The target was an esterase from Bacillales.

Target sequence: MEIAETTIEVRYAETDQMGVVYHNNYLVWMEIGRTRLIEKLGFRYFDMEEAGYLSPVLDVHIHYGKPLRYGQKAVVKTWIKGYDGLRVTYGYEICYEDTNEVAITGETQHVCVTKEDFRPVSLRRTFPNWHEAYLKALE

Starting nanobody, numbered sequentially along the chain: QVQLVESGGGLVQAGGSLRLSCAASGFKRPPNIAAWYRQAPGKEREWVAAILILEDRTKYADSVKGRFTISRDNAKNTVYLQMNSLKPEDTAVYYCYVFSDDDYWGQGTQVTVSA

Here is the predicted structure of the unmutated complex.
């Protein structure tokens, strides 16, 4: 199983009056991790978009186990949790860098669509190298 | 079983309005994407409008921009197409499309716009 790890330094601007990272910022961190995973597999969303396609988010699940605070570093671990040729599910763990303890977990689901009319398309037919890379990343 | 039921079609004079509805039921997974397509006699089916449901992001064919609005009622699991300033060239069978666990199509509803 291919896992991407991305280190994020918590910024003061990302925290709220409770002294912890405001929960919406974990979605941004998950997106960063997803982008790094795709790059690690040899691809870029930019190239999909230049070819006339998009990968919208269909579903998001997040569990807020423990908070991150200003002054800490986080490691976002991202992997392909599921893939059937059409729908891809990414898995996420956000860990404290110093202890490797899991703070937040999540998953997102995506599909490749045409830019013109948002019509779902198969990666197998449209981006065969991307398709093969996702299948290998599950192993 | 999955069902898509379109309604709201009919005969209308040019310049008039119609509201199409697509009631969705029987899905094991909530719909993620919805769209409307249309097909005039002797022509290829063409896309009209689409919505990415989670992102609440819409897109329209150039021929209908500013006149048609796609929307969704989450409580009723229903997708709408509000069609204003109708023209005779809008005459077609309109099909609801939904993506969830698979692709699903409605049976179509006729819209006829008289001059």
């Amino acid at each position: 199983m291919e896992i991407a790890e991305t280190t994020i330094e918590v910024r003061y601007a990302e925290t709220d009056q409770m002294g912890v990272v405001y929960h919406n910022n974990y979605l941004v961190w998950m997106e960063i991790g997803r982008t790094r995973l795709i790059e690690k597999l040899g691809f870029r969303y930019f190239d999909m978009e230049e070819a006339g396609y998009l990968s919208p988010v269909l579903d998001v699940h997040i569990h807020y186990g423990k908070p991150l605070r200003y002054g800490q570093k986080a490691v976002v671990k991202t992997w392909i949790k599921g893939y059937d040729g059409l729908r891809v599910t990414y898995g996420y763990e956000i860990c404290y860098e110093d202890t490797n303890e899991v703070a937040i977990t999540g998953e997102t689901q995506h599909v490749c669509v045409t830019k013109e009319d948002f019509r779902p398309v198969s990666l197998r037919r449209t981006f065969p190298n991307w398709h093969e890379a996702y299948l290998k990343a599950l192993e | 079983q999955v069902q898509l039921v379109e309604s709201g079609g009919g005969l209308v004079q040019a310049g008039g309005s119609l509201r199409l509805s697509c009631a969705a039921s029987g899905f094991k997974r909530p719909p993620n994407i919805a769209a409307w397509y249309r097909q005039a006699p002797g022509k290829e089916r063409e896309w009209v409008a689409a919505i990415l449901i989670l992102e609440d992001r819409t897109k329209y064919a150039d021929s209908v921009k500013g006149r048609f609005t796609i929307s969704r009622d989450n409580a009723k699991n229903t997708v709408y197409l509000q069609m204003n300033s109708l023209k005779p060239e809008d005459t077609a069978v309109y099909y609801c499309y939904v993506f969830s666990d698979d692709d699903y199509w409605g049976q179509g509803t006729q819209v006829t716009v008289s001059a």

All structures and outcomes here were predicted by computation, and none has been tested experimentally.

## Variant 1: R29K + F99L

The short version for R29K + F99L: likely much worse binding than the starting design. Binder Arg29 in CDR1 had hydrogen-bonded to target Gln109, beside the similarly charged Arg87. Binder Phe99 in CDR3 had covered target Leu86, Val111 and Pro120. The variant could not be placed reliably, perhaps partly because leucine offered that nonpolar patch less surface. The starting sequence remained the working design.

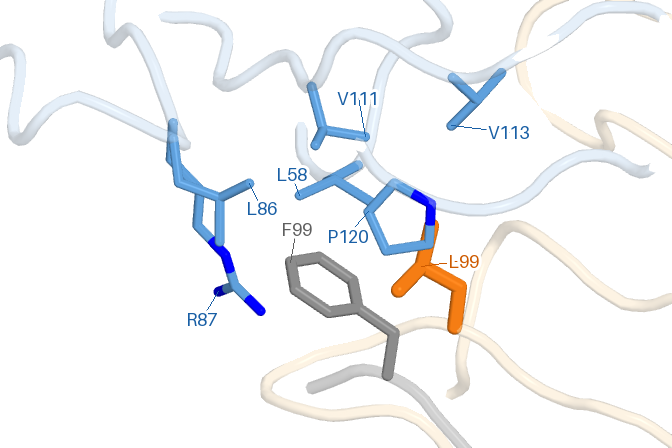
F99L near target Leu86, Val111 and Pro120, with the old side chain gray, the new one orange and target residues blue. Each close-up shows one of several predicted models, with close polar atoms joined by dashes; the text follows the consensus of the predictions, so the two can differ.

## Variant 2: A50K + L54S + E55Y

The A50K + L54S + E55Y variant was predicted to associate far less readily than the working design and was dropped. In CDR2, binder Ala50 had rested against target Phe118 and binder Leu54 against Val57, Leu58 and Asp59, while binder Glu55 made only marginal contact. No dependable complex emerged, so crowding by lysine and lost packing with serine were only possible explanations.

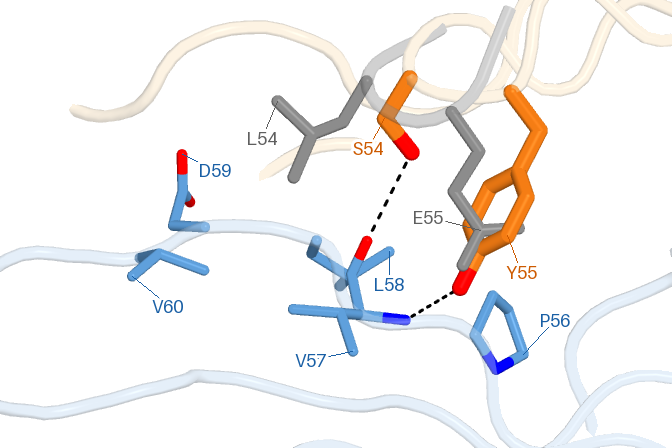
L54S + E55Y beside target residues Pro56 to Val60.

## Variant 3: R29Q + N32L + L52Y

In this model, R29Q + N32L + L52Y appeared to leave the binder far worse at binding, and it was not kept. Its position on the target was uncertain. Leucine could not reproduce a side-chain hydrogen bond from binder Asn32 to target Arg87, and tyrosine may have fitted poorly where binder Leu52 had met target Pro56 and Phe118.

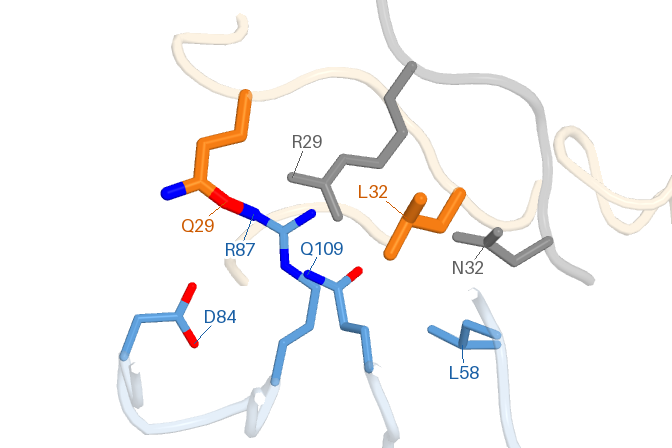
N32L + R29Q with target Leu58, Arg87 and Gln109.

## Variant 4: N32K + Y97K

For N32K + Y97K, the likely result was better binding, and it became the working design. Binder Lys32 kept contact with target Leu58 and exchanged the hydrogen bond to Arg87 for a salt bridge with Asp59. Binder Tyr97 had lain against target Arg119 and Pro120, whereas Lys97 only grazed Arg119. Elsewhere, binder Glu55 gained a hydrogen bond to the target Val57 backbone, and binder Tyr37 lost one to Asp117. The new charge pair plausibly outweighed the losses, although neither replacement was tested alone.

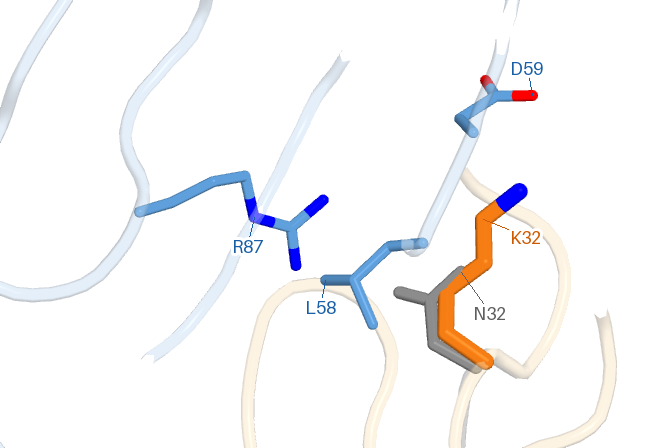
N32K with target Leu58, Asp59 and Arg87.

## Variant 5: E55F + K59A + D101Q

With E55F + K59A + D101Q, the binder was expected to associate much less readily, so the working design stood. Binder Phe55 still touched target Pro56 but lost glutamate's hydrogen bond to the Val57 backbone, a possible cause of the decline. Binder Ala59 retained contact with target Phe118, and the backbone of binder Gln101 gained a hydrogen bond to Arg87.

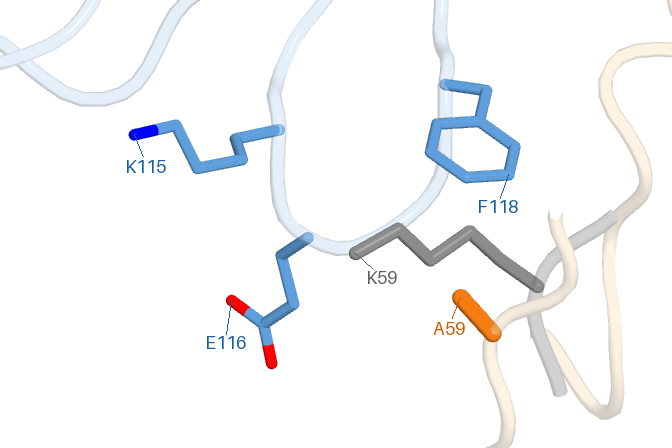
K59A with target Lys115, Glu116 and Phe118.

## Variant 6: L54N + F99W

As modelled, L54N + F99W left binding about the same and was not adopted. Binder Asn54 traded leucine's packing along target Val57 to Asp59 for a hydrogen bond to the Leu58 backbone. Binder Trp99 kept phenylalanine's contacts and also reached target Leu58. Both replacements may have been tolerated, or one may have offset the other.

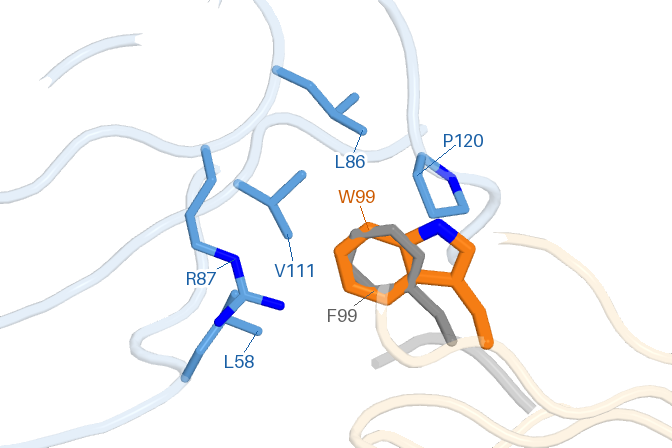
F99W among target Leu58, Leu86, Val111 and Pro120.

## Variant 7: I33G + L52S

The prediction for I33G + L52S was much weaker binding, and it was discarded. Binder Ile33 had contacted target Leu58, and binder Leu52 had met Pro56 and Phe118. No trustworthy arrangement was found for the variant. Removing so much nonpolar surface probably cost packing, and glycine may also have loosened CDR1.

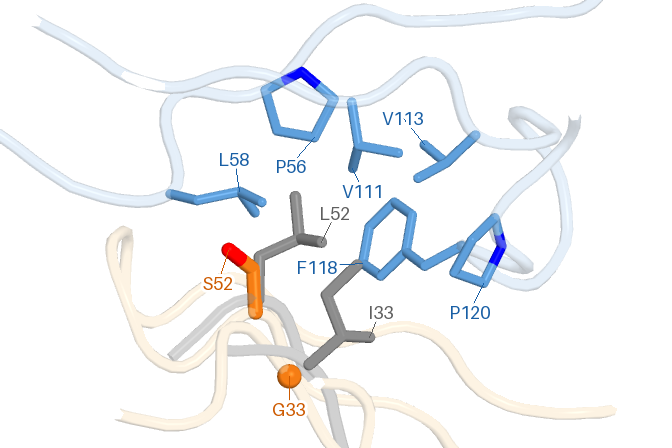
L52S + I33G laid onto the earlier design's pose, with target Pro56, Leu58 and Phe118.

## Variant 8: I33W + L54F + T58L

The I33W + L54F + T58L variant was computed to associate far less readily and was set aside. Binder Ile33 and Leu54 had both leaned on target Leu58, while binder Thr58 scarcely reached Phe118. Two aromatic rings may have overcrowded the area around target Leu58, but the complex was too uncertain to show this.

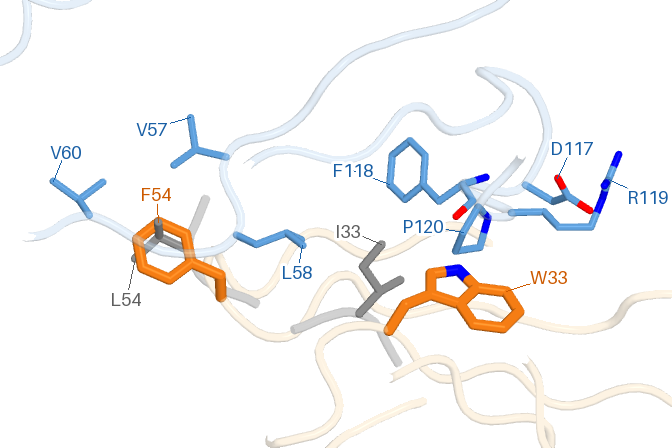
I33W + L54F with target Val57, Leu58, Phe118 and Pro120.

## Variant 9: R29E + I51L

In this model, R29E + I51L appeared to improve binding, and both replacements entered the working design. Binder Arg29 had held a positive charge near target Arg87, whereas Glu29 formed a salt bridge with it. Binder position 51 went from brushing target Phe118 to having no consistent contact. Binder Phe99 also gained contact with target Arg87, and binder Lys59 with Lys115. Turning repulsion into attraction was the likeliest explanation, although R29E was not isolated.

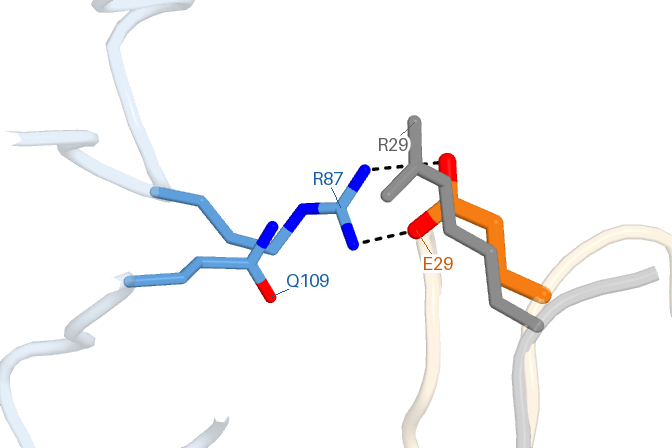
R29E with target Arg87 and Gln109.

## Variant 10: E29M + K97R + F99T

In short, E29M + K97R + F99T likely bound much worse, and it was not retained. Binder Met29 lost the salt bridge to target Arg87. Binder Thr99 reached only target Pro120, giving up Leu86, Arg87 and Val111. New hydrogen bonds from binder Arg97 to the target backbone at Asp117 and Phe118 apparently could not compensate.

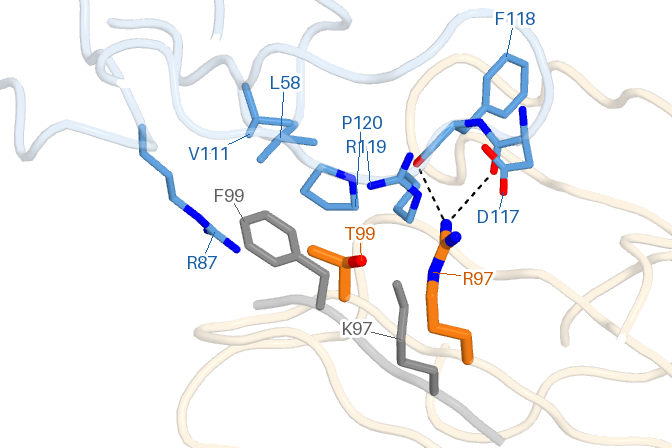
F99T + K97R with target Arg87, Val111 and Asp117 to Pro120.

## Variant 11: E55K + R57G + F99Y

For E55K + R57G + F99Y, predicted association was far poorer, leaving the working design unchanged. Binder Lys55 settled against target Val57, but Gly57 in the binder lost most of arginine's contact with target Phe118. Binder Tyr99 stayed on the nonpolar patch and hydrogen-bonded to target Arg87. The reduced cover of Phe118 or the cost of burying a hydroxyl may have contributed.

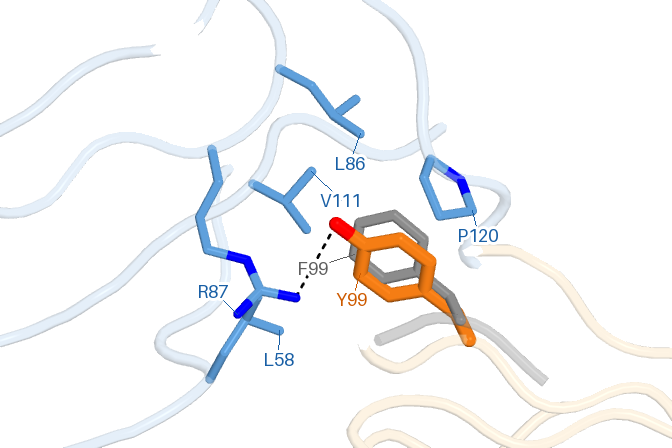
F99Y among target Leu86, Arg87, Val111 and Pro120.

## Variant 12: L51I + L52I + S100T

As modelled, L51I + L52I + S100T made the nanobody a better binder. It became the working design, restoring the original Ile51, which lightly touched target Phe118. Binder Ile52 met target Pro56 and Phe118 as leucine had, and binder Thr100 kept the backbone hydrogen bond to Arg87. Binder Glu55 gained contact with target Pro56, and binder Phe99 with Leu58. The beta-branched side chains may have seated the loops better, although their own contacts did not explain the gain.

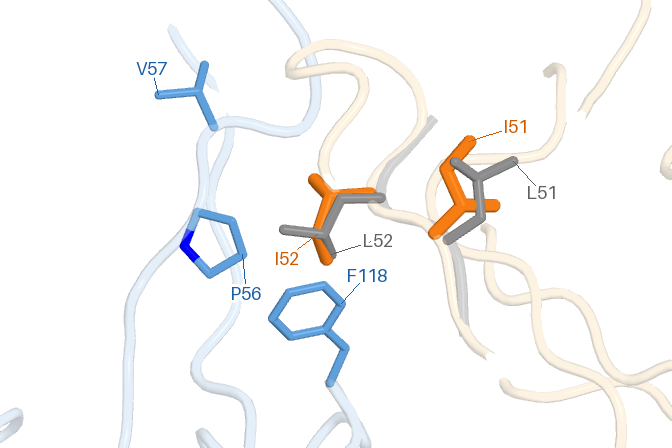
L52I + L51I with target Pro56, Val57 and Phe118.

## Variant 13: I52W + T58Q

The likely outcome of I52W + T58Q was much worse binding, and it was rejected. The model found no convincing placement. Because binder Thr58 had only skimmed target Phe118, the more plausible cause was tryptophan's bulk where binder Ile52 had fitted against Pro56 and Phe118.

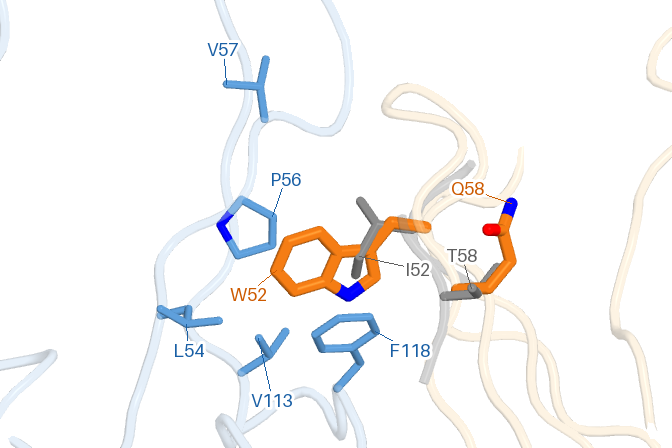
I52W + T58Q laid onto the earlier design's pose, with target Pro56, Val113 and Phe118.

## Variant 14: I52F + T100A

The I52F + T100A variant was predicted to associate much less readily and was not carried forward. Binder Phe52 still contacted target Pro56 and Phe118, but binder Ala100 lost the backbone hydrogen bond to Arg87. Binder Glu55 also lost its hold on target Pro56 and Val57. Alanine has the same backbone groups as threonine, so these losses suggested a shift in the loops.

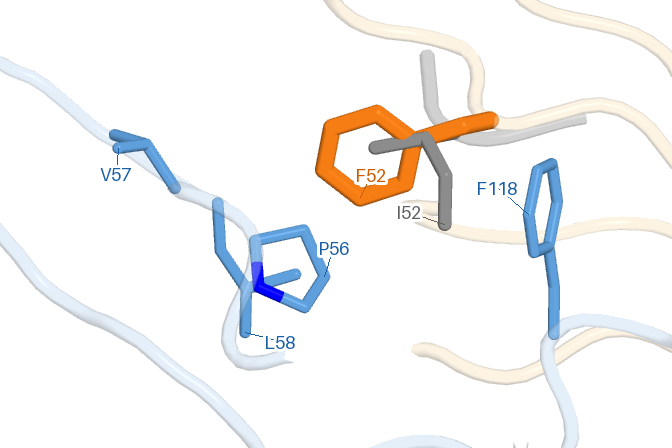
I52F with target Pro56, Val57, Leu58 and Phe118.

## Variant 15: I51L + T100I

In this model, I51L + T100I appeared to leave binding no better or worse, and the working design stayed. Binder position 51 remained peripheral to target Phe118, and binder Ile100 preserved the backbone hydrogen bond to Arg87. Threonine's hydroxyl therefore seemed dispensable.

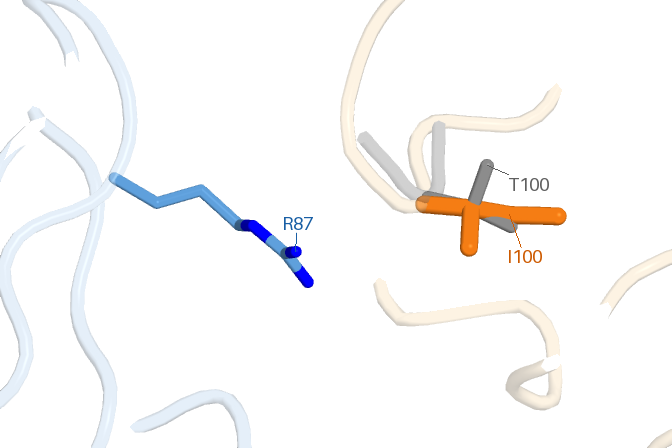
T100I beside target Arg87.

## Variant 16: I52Y + K59R

The prediction for I52Y + K59R was far weaker binding, and it was dropped. Binder Tyr52 kept isoleucine's partners and added a hydrogen bond to the target Val57 backbone, while binder Arg59 formed one to the Lys115 backbone. However, binder Ile33 and Leu54 both lost their packing against target Leu58, and binder Glu29 approached the similarly charged Asp59. The larger ring may have displaced its neighbours.

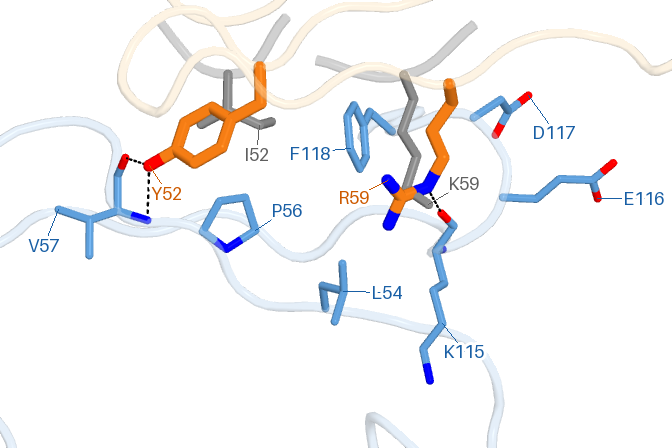
K59R + I52Y with target Pro56, Val57 and Lys115 to Phe118.

## Variant 17: L54Y + D101I

With L54Y + D101I, the binder was expected to associate far less readily, and the working design was retained. Binder Tyr54 still met target Val57 and Leu58 but reached Val60 instead of Asp59. Binder position 101 stayed at the fringe of target Leu86 and Arg87. Binder Lys59 lost contact with target Lys115, and binder Phe99 with Leu58, suggesting a wider disturbance that could not be assigned to either replacement.

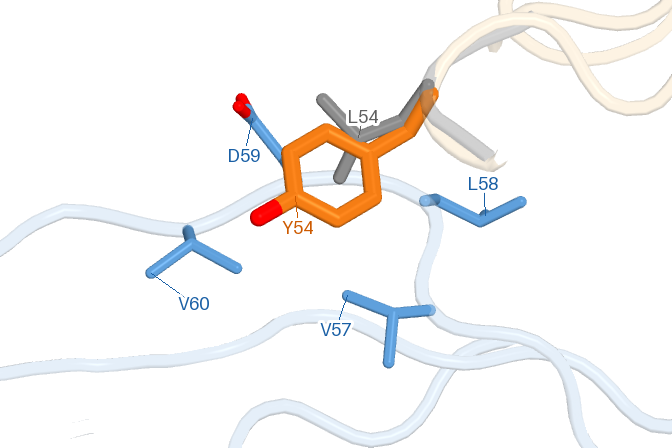
L54Y beside target residues Val57 to Val60.

## Final design

Variant 12 was the best overall, with far better predicted binding than the start and a confidently modelled interface. Its net replacements were R29E + N32K + L52I + Y97K + S100T.

Final sequence: QVQLVESGGGLVQAGGSLRLSCAASGFKEPPKIAAWYRQAPGKEREWVAAIIILEDRTKYADSVKGRFTISRDNAKNTVYLQMNSLKPEDTAVYYCKVFTDDDYWGQGTQVTVSA

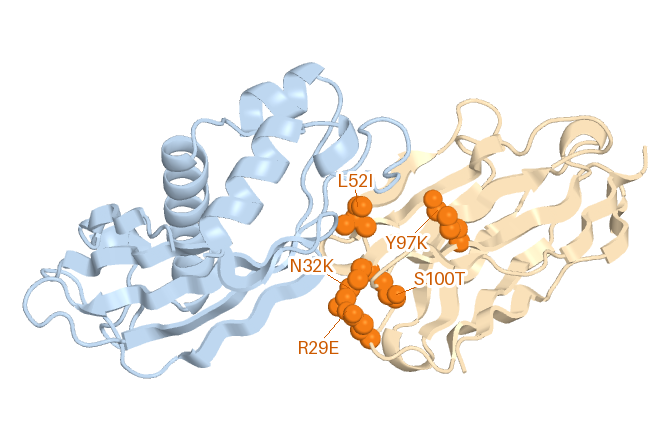
The final complex, with the target pale blue, the binder pale orange and side chains that differ from the start as orange spheres.

## What the predictions favored

The predictions favored complementary charges in CDR1: glutamate at binder position 29 for target Arg87, and lysine at 32 for target Asp59. They also favored a largely nonpolar aromatic side chain at binder position 99 over target Leu86, Val111 and Pro120, with phenylalanine retained and tryptophan apparently tolerated. Medium-sized aliphatic side chains at binder positions 33, 52 and 54 suited the surface formed by target Pro56, Leu58 and Phe118, although asparagine at 54 appeared in a neutral variant. Binder Glu55, Arg57, Lys59 and the backbone at 100 supplied supporting contacts.

Because replacements always came in groups, preferences at single positions remained inferences. On the binder, the predictions argued against a positive charge at 29, aromatic rings at 52 or 54, very small side chains at 33 or 52, and leucine, threonine or tyrosine at 99. Extra hydrogen bonds generally did not rescue predicted binding when nonpolar packing was lost.